Student: What is the starting design, and how does it sit on its target?

Target, a tetratricopeptide repeat domain protein from Cytophagales: MFTLKVRLLLGTAALLATVFSLFYQNYPSTILYIACIAVLVVGYYRNGTVWLALQQLRRQKYDKANEYLSEIKQPERLAKSQKGYYYFIKAFVAMSKDDIHTAETMFNQALEFGVRTQNNEALVYLHLADIKVVHKDKAAAEAYLQKLQALKYRANLQSFINEVNEGVAEL

Starting nanobody: QVQLQESGGGLVQPGGSLRLSCAASGSISDIRSVGWYRQPPGKQREWVATISKKGTIRYADSVKGRFAISRDNAKNTVYLQMNDLKPEDTAVYYCNAREFVGESWGQGTQVTVSS

The two are predicted to dock like this:
């Protein structure tokens, strides 16, 4: 929802409003403006622009999604669930650039911090299994597919699952 | 959302050849992979071939050496060249465009291999 530039603009306006309200001794408004500044600071460090990047990922706009993620200067300060989606999106951006090693690392980080839906978790396991099929690691591919079986996922993943299962059977 | 339309199916004698085409309504250059599936009569849909964004090609064992998949990004079209066709290749052939987070299917084209 908010970029770094928007947060800085709103923060500057709220700071000026804080100073102005103090000069006129309007303490209820001063408290409100200080609370708004706190919300902006907390929101910046916990959420960043991850939601905006996720919306661009769903639209297949990988470069734009990565642009939103690049605005997050300190990803270690994101909330745990936002870290999971930060790495989830980074993994797909890496895949769009054919950087499979980076994608695999980022998928594993996404699993470590967690993604909110079982469908997104299943999608991660499915892509990791596909990567292991390409690298001819049958045991690792089978392990990822077993973890996928325990999840509830949408039926539209079934064709990809079947393709990956055939790839595993050929190893 | 990409829409897909297959063409090129028909009746052919064993040993014959067909070339299937799949026209996309939009750019396929950013799509994770495009490919072909088939559904034989009375059976489940099965994977045939896939070509990735970077051009990596995979085939099912049953069609290796006989089928060739290719793509033309400028024309937003995917092709499946089917050679040395056998009666067991009889099926409805579907084009698939798989995004990293979703997929699209065509309506299918009938291929019948019969003497």
């Amino acid at each position: 929802m908010f970029t770094l530039k928007v947060r800085l603009l709103l923060g500057t306006a709220a700071l000026l409003a804080t100073v102005f309200s103090l000069f006129y001794q309007n303490y209820p408004s001063t408290i409100l403006y200080i609370a708004c500044i706190a919300v902006l600071v907390v929101g910046y460090y916990r959420n960043g622009t991850v939601w905006l990047a996720l919306q661009q990922l769903r639209r297949q706009k990988y470069d734009k999604a990565n642009e939103y993620l690049s605005e997050i200067k300190q990803p270690e300060r994101l909330a745990k669930s936002q870290k999971g989606y930060y790495y989830f999106i980074k993994a797909f951006v890496a895949m769009s650039k054919d950087d499979i090693h980076t994608a695999e690392t980022m998928f594993n980080q996404a699993l470590e911090f967690g993604v909110r839906t079982q469908n997104n978790e299943a999608l991660v396991y499915l892509h990791l299994a596909d990567i292991k099929v390409v690298h001819k690691d049958k045991a690792a591919a089978e392990a990822y597919l077993q973890k996928l079986q325990a999840l509830k996922y949408r039926a539209n993943l079934q064709s990809f699952i079947n393709e990956v299962n055939e790839g595993v059977a050929e190893l | 959302q990409v829409q897909l339309q297959e063409s090129g199916g028909g009746l052919v004698q064993p040993g014959g050849s067909l070339r299937l085409s799949c026209a996309a309504s939009g750019s396929i250059s950013d799509i994770r992979s495009v490919g072909w599936y088939r559904q034989p009569p009375g059976k489940q849909r099965e994977w045939v071939a896939t070509i990735s964004k970077k051009g990596t090609i995979r085939y099912a064992d049953s069609v290796k050496g006989r089928f060739a998949i290719s793509r033309d990004n400028a024309k937003n079209t995917v092709y499946l060249q089917m050679n040395d066709l056998k009666p067991e290749d009889t099926a409805v052939y579907y084009c698939n465009a798989r995004e990293f987070v979703g997929e699209s299917w065509g309506q299918g084209t009938q291929v019948t291999v019969s003497s």

Tutor: Every structure and change in binding here is a computational prediction, unconfirmed by measurement. Numbering is sequential along each chain, not by an antibody scheme.

The binder's CDR3 loop lays Phe100 against target Tyr62, Phe92, Met95, Ser96 and His127, with Val101 also on Phe92. Binder Arg98 packs on target Phe160 and, like CDR2's Arg58, forms a salt bridge with Glu163. Framework Tyr37 and Trp47 rest on target Ser159 and Glu166.

Student: Would the D30Y, T50S variant bind better or worse than this start?

Tutor: Neither; it is predicted to bind about the same, so the start remains the running best. In CDR1, Asp30 has no steady contact, whereas Tyr30 packs on target Tyr62 and Ser96 and hydrogen-bonds to Asp63. CDR2 position 50 only grazes target Glu163 either way. Binder Tyr37 loses a hydrogen bond to the target's Ser159 backbone, which may offset the gains.

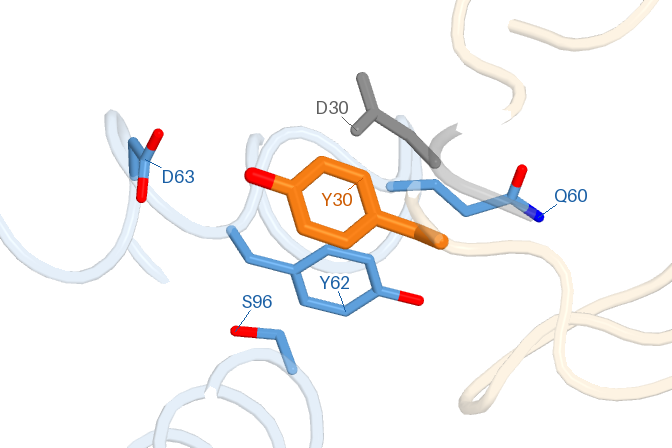
D30Y, with the old side chain gray, the new one orange, and target Gln60, Tyr62, Asp63 and Ser96 blue. Throughout, dashed lines are the polar contacts of just the one model drawn; the text follows the consensus of the predictions, so the two can differ.

Student: Following R58K and R98P, how does the binder compare with the running best?

Tutor: It is predicted to bind worse, and cannot be placed reliably on the target. Both arginines paired with target Glu163. Lysine keeps the charge, but proline removes it and constrains the backbone, plausibly disturbing CDR3.

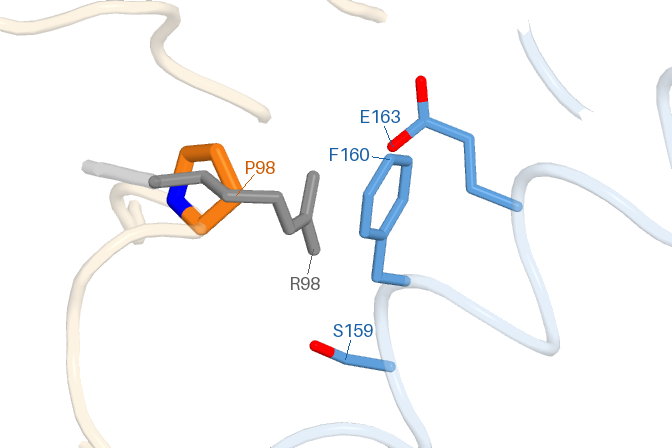
R98P laid onto the earlier design's pose, with target Ser159, Phe160 and Glu163.

Student: Do K54T and F100H gain or lose affinity?

Tutor: They lose predicted affinity, again leaving the pose uncertain. Threonine cannot replace CDR2 Lys54's salt bridge to target Asp98, and histidine is more polar than Phe100, perhaps too polar for the patch around target Phe92 and Met95.

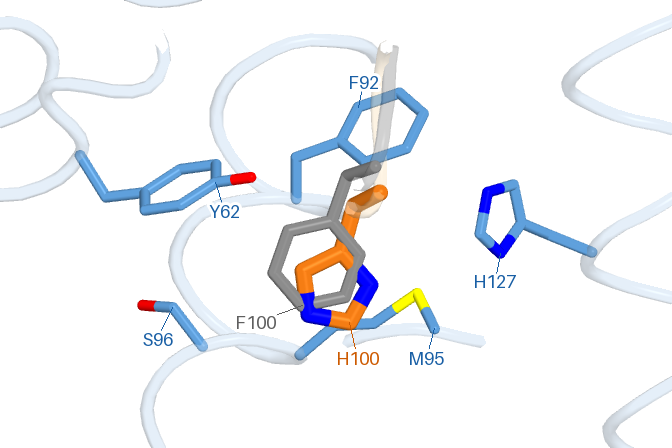
F100H with target Tyr62, Phe92, Met95, Ser96 and His127.

Student: If we make F100L and V101I, do we lose affinity?

Tutor: No, the predictions show a gain, and this design becomes the running best. Leu100 no longer packs on target His127 but keeps its backbone hydrogen bond there and its other packing. Ile101, one carbon larger than valine, reaches target Leu57 as well as Phe92. Together they may fit this nonpolar surface more closely.

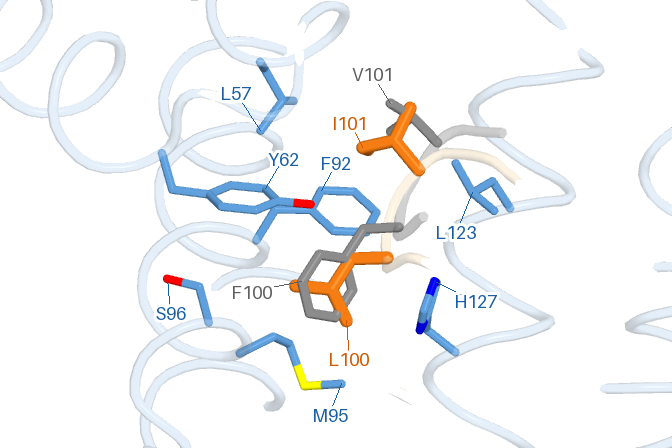
F100L and V101I with target Leu57, Tyr62, Phe92, Met95, Ser96, Leu123 and His127.

Student: How do T56K and R58Y affect the binder?

Tutor: The modelled design probably outperforms the running best, and both CDR2 mutations carry forward. Thr56 had no steady partner, while Lys56 forms a salt bridge with target Glu170. Arg58 was by now only brushing the target; Tyr58 packs on its Glu166, Gly167 and Glu170. Glycine's lack of a side chain plausibly leaves room for the ring. The pose also shifts: binder Tyr37 hydrogen-bonds to target Asn162 instead of Ser159, and binder Arg32 leaves target Asp130.

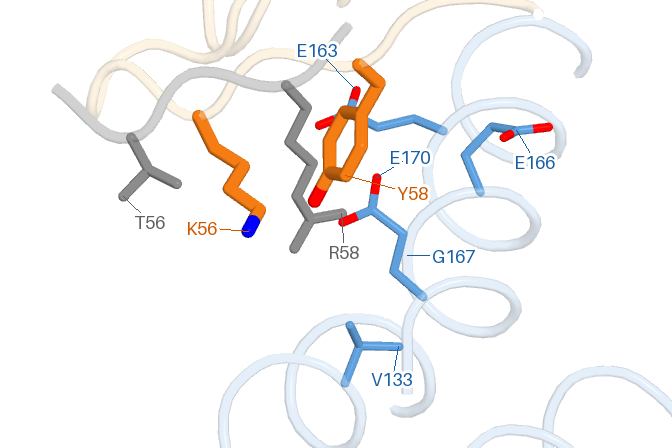
R58Y and T56K with target Val133, Glu163, Glu166, Gly167 and Glu170.

Student: Do D30N and R98K leave it binding better or worse?

Tutor: Far worse, by prediction. The pose shifts, and binder position 30 moves from target Gln60 to Ser96. Where Arg98 held target Phe160 and Glu163, Lys98 merely skims Asn156 and Ser159. Charge alone may not be enough: arginine's flat end can both pack on a ring and pair with a carboxylate.

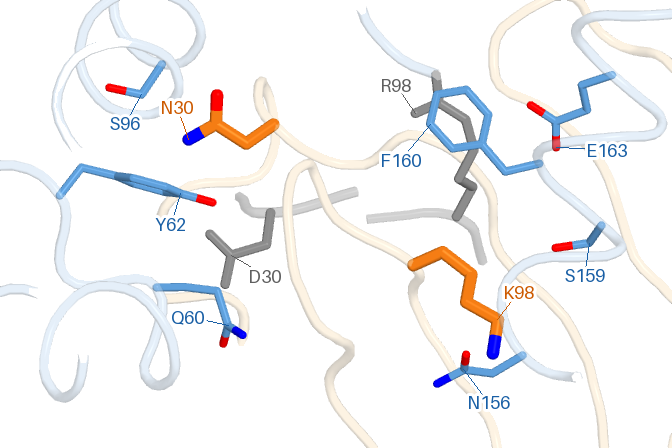
R98K and D30N with target Gln60, Tyr62, Ser96, Asn156, Ser159, Phe160 and Glu163.

Student: Would the R98K, E103A variant bind better or worse?

Tutor: Far worse is the prediction, with no dependable pose. Besides replacing Arg98, it removes CDR3's Glu103, which packed on target Asn156 and hydrogen-bonded to Ser159. Alanine's methyl group cannot accept those bonds.

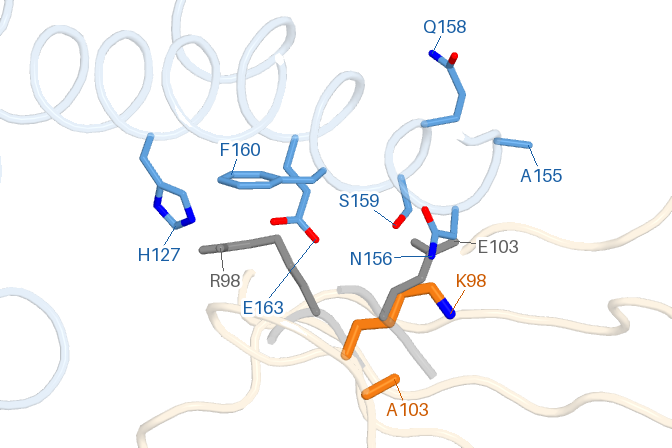
R98K and E103A with target His127, Ala155, Asn156, Gln158, Ser159, Phe160 and Glu163.

Student: Following R98E and I101F, how does it compare?

Tutor: It is expected to bind far worse, and its placement is unresolved. Glu98 would bring negative charge toward target Glu163, formerly the arginine's partner. Phe101 might also crowd target Leu57 and Phe92, where isoleucine packed.

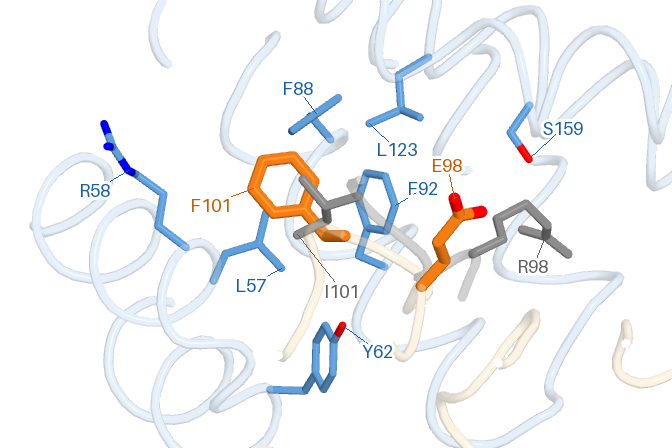
I101F and R98E with target Leu57, Arg58, Tyr62, Phe88, Phe92, Leu123 and Ser159.

Student: Does the K56P, Y58S variant gain or lose affinity?

Tutor: It loses computed affinity. Pro56 gives up the salt bridge to target Glu170, and little Ser58 touches only Glu166, where tyrosine covered three residues. That suggests CDR2's hold on this acidic helix matters.

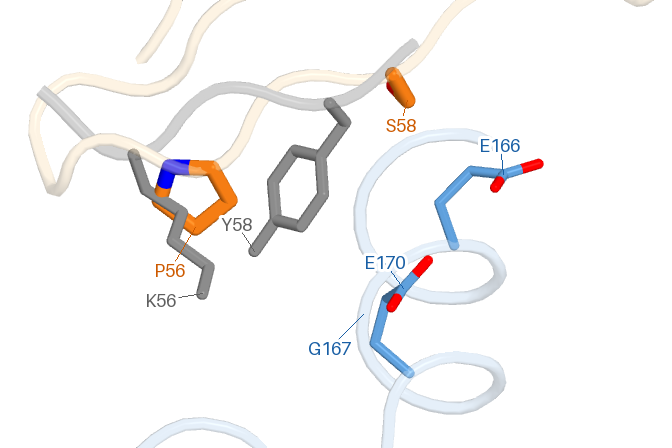
Y58S and K56P with target Glu166, Gly167 and Glu170.

Student: If we make R98T and L100G, do we lose affinity?

Tutor: Yes, predicted affinity falls steeply, and no convincing pose emerges. Threonine is short and uncharged, a poor substitute for arginine at target Phe160 and Glu163. Glycine offers no side chain to the patch that Leu100 filled.

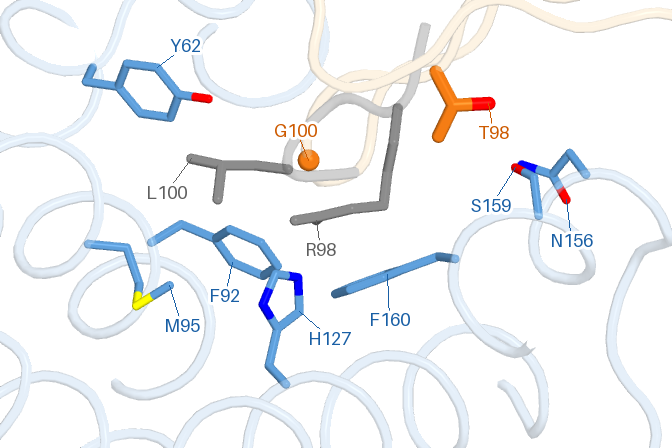
L100G and R98T with target Tyr62, Phe92, Met95, His127, Asn156, Ser159 and Phe160.

Student: What is the effect of Y58K and R98L?

Tutor: The modelled design probably falls far below the running best. Lys58 trades tyrosine's broad packing for a salt bridge to target Glu170. Leu98 packs on target Phe160 and Glu163 but cannot pair with the charge, and binder Trp47 leaves target Glu166. Packing alone may not suffice at position 98.

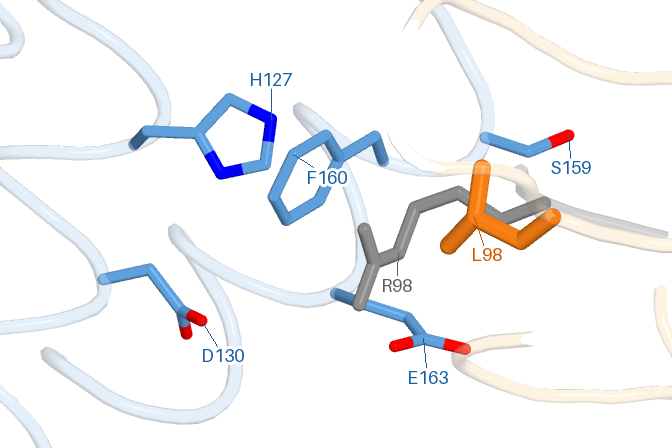
R98L with target His127, Asp130, Ser159, Phe160 and Glu163.

Student: Tell me whether S33V and L100V leave binding better or worse.

Tutor: Much worse, as predicted here. In CDR1, Val33 packs on target Ser159 and Glu163 but lacks the hydroxyl with which Ser33 bonded to Glu163. The pose shifts, and Val100 scarcely reaches target His127, abandoning the rest of leucine's patch. Valine may simply be too short.

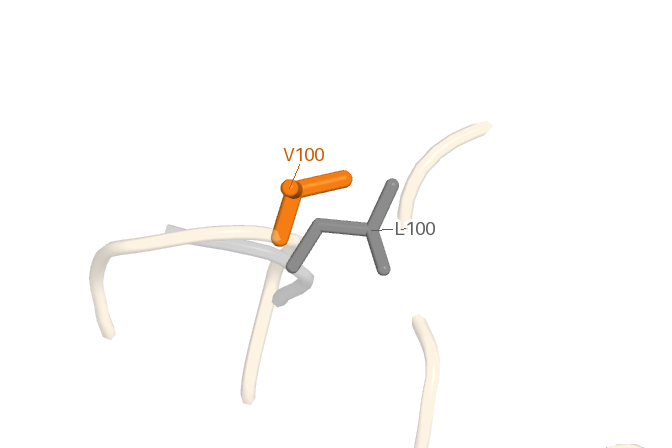
L100V, with the old binder laid onto the new pose and no target residue close enough to be drawn.

Student: Would the V34L, G102D variant bind better or worse?

Tutor: Better, by prediction, making it the running best. In CDR3, Gly102 hardly met target Asn156, whereas Asp102 hydrogen-bonds to it, and binder Glu99 now packs on target Gln60. The new bond is a plausible cause. CDR1 position 34 has no steady contact either way, though leucine could help from within the fold.

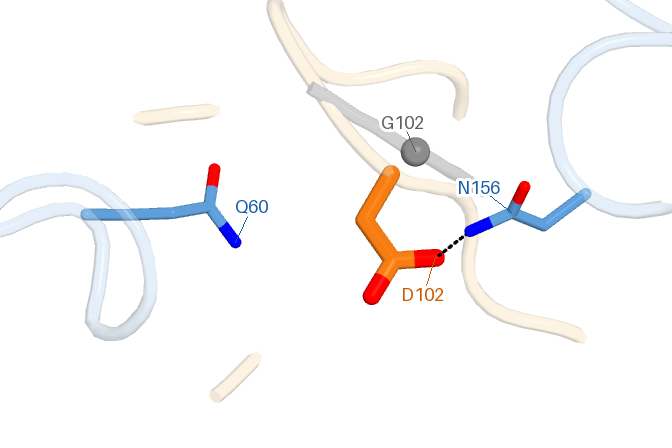
G102D with target Gln60 and Asn156.

Student: Following T50A and D102E, how does binding compare?

Tutor: It is computed to be far worse. Yet Ala50 still packs on target Glu163, and Glu102 still bonds to target Asn156. Binder Tyr58 slips from target Glu170 toward Glu163, but the contacts hardly explain so large a drop.

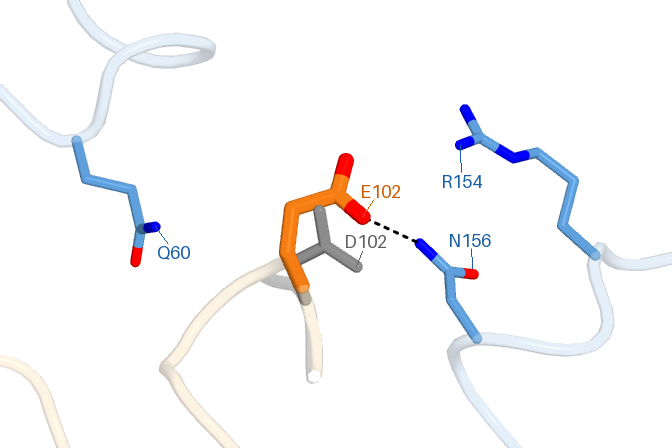
D102E with target Gln60, Arg154 and Asn156.

Student: Do R32S and S52T gain or lose affinity?

Tutor: Neither; predicted affinity is conserved, and the running best stands. Ser32 drops Arg32's current salt bridge to target Asp98, suggesting that this pairing is dispensable. CDR2 position 52 only grazes target Glu163, as serine or threonine.

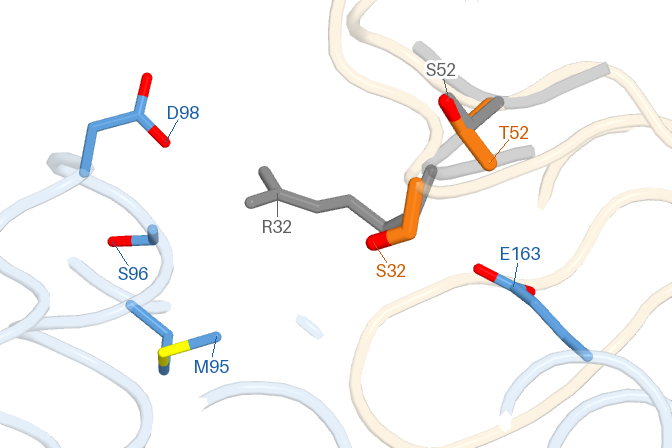
R32S and S52T with target Met95, Ser96, Asp98 and Glu163.

Student: If we make Y59R and I101V, do we lose affinity?

Tutor: Yes, modelled affinity falls sharply. Ile101 by now reaches target Leu123 as well as Leu57 and Phe92, and the shorter valine loses Leu123. CDR2 position 59 has no steady contact before or after, but replacing its tyrosine might unsettle the binder itself.

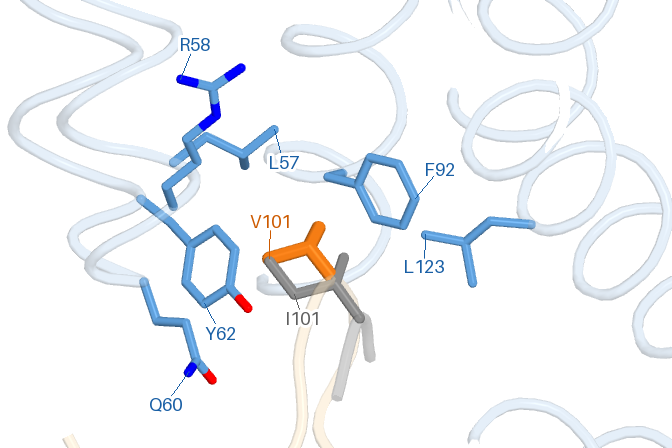
I101V with target Leu57, Arg58, Gln60, Tyr62, Phe92 and Leu123.

Student: Evaluate how Y59N and L100F affect the binder.

Tutor: The design is predicted to underperform greatly, with no trustworthy pose. Phenylalanine sat on the patch around target Phe92 in the start, so it is not inherently unsuitable. It may fit less well than leucine in the current design, or losing Tyr59 may do indirect harm.

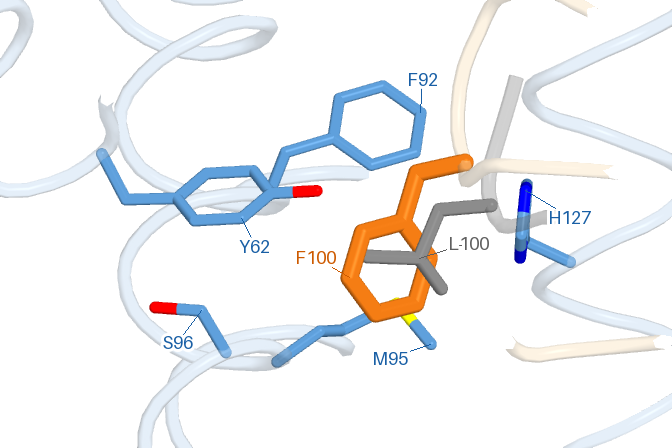
L100F with target Tyr62, Phe92, Met95, Ser96 and His127.

Student: Which design is best overall?

Tutor: The one carrying V34L, T56K, R58Y, F100L, V101I and G102D. It is predicted to bind far better than the start, with a confidently modelled interface.

Its sequence: QVQLQESGGGLVQPGGSLRLSCAASGSISDIRSLGWYRQPPGKQREWVATISKKGKIYYADSVKGRFAISRDNAKNTVYLQMNDLKPEDTAVYYCNARELIDESWGQGTQVTVSS

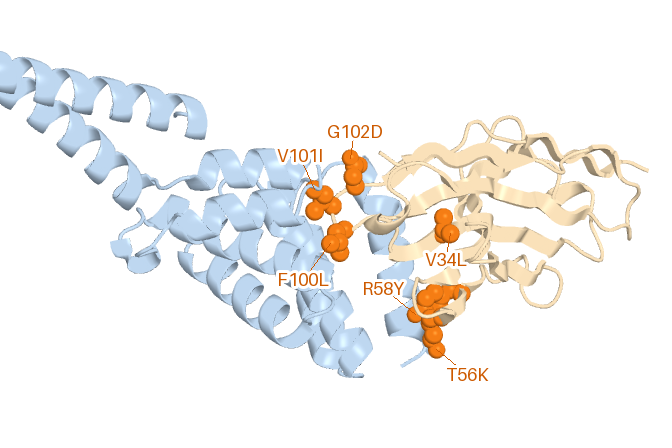
The whole final complex, target pale blue and binder pale orange, with side chains that differ from the start as orange spheres.

Student: What does this target want from a binder?

Tutor: Mutations came in pairs, so each residue's role is an inference. The predictions favor nonpolar CDR3 side chains with enough reach: Leu100 against target Tyr62, Phe92 and Met95, and Ile101 against Leu57, Phe92 and Leu123. They favor Arg98 spanning target Phe160 and Glu163, and the carboxylates of Asp102 and Glu103 bonding to target Asn156 and Ser159.

Along the target's acidic helix, they favor binder Ser33's hydroxyl at Glu163, Lys56's charge at Glu170, and Tyr58's ring across Glu166, Gly167 and Glu170.

They argue against replacing binder Arg98, even with lysine, putting small or polar residues at position 100, or stripping Lys56 and Tyr58. They also counsel caution with Tyr59 and with seemingly mild swaps at 50 and 102, where the contacts give little warning of a loss.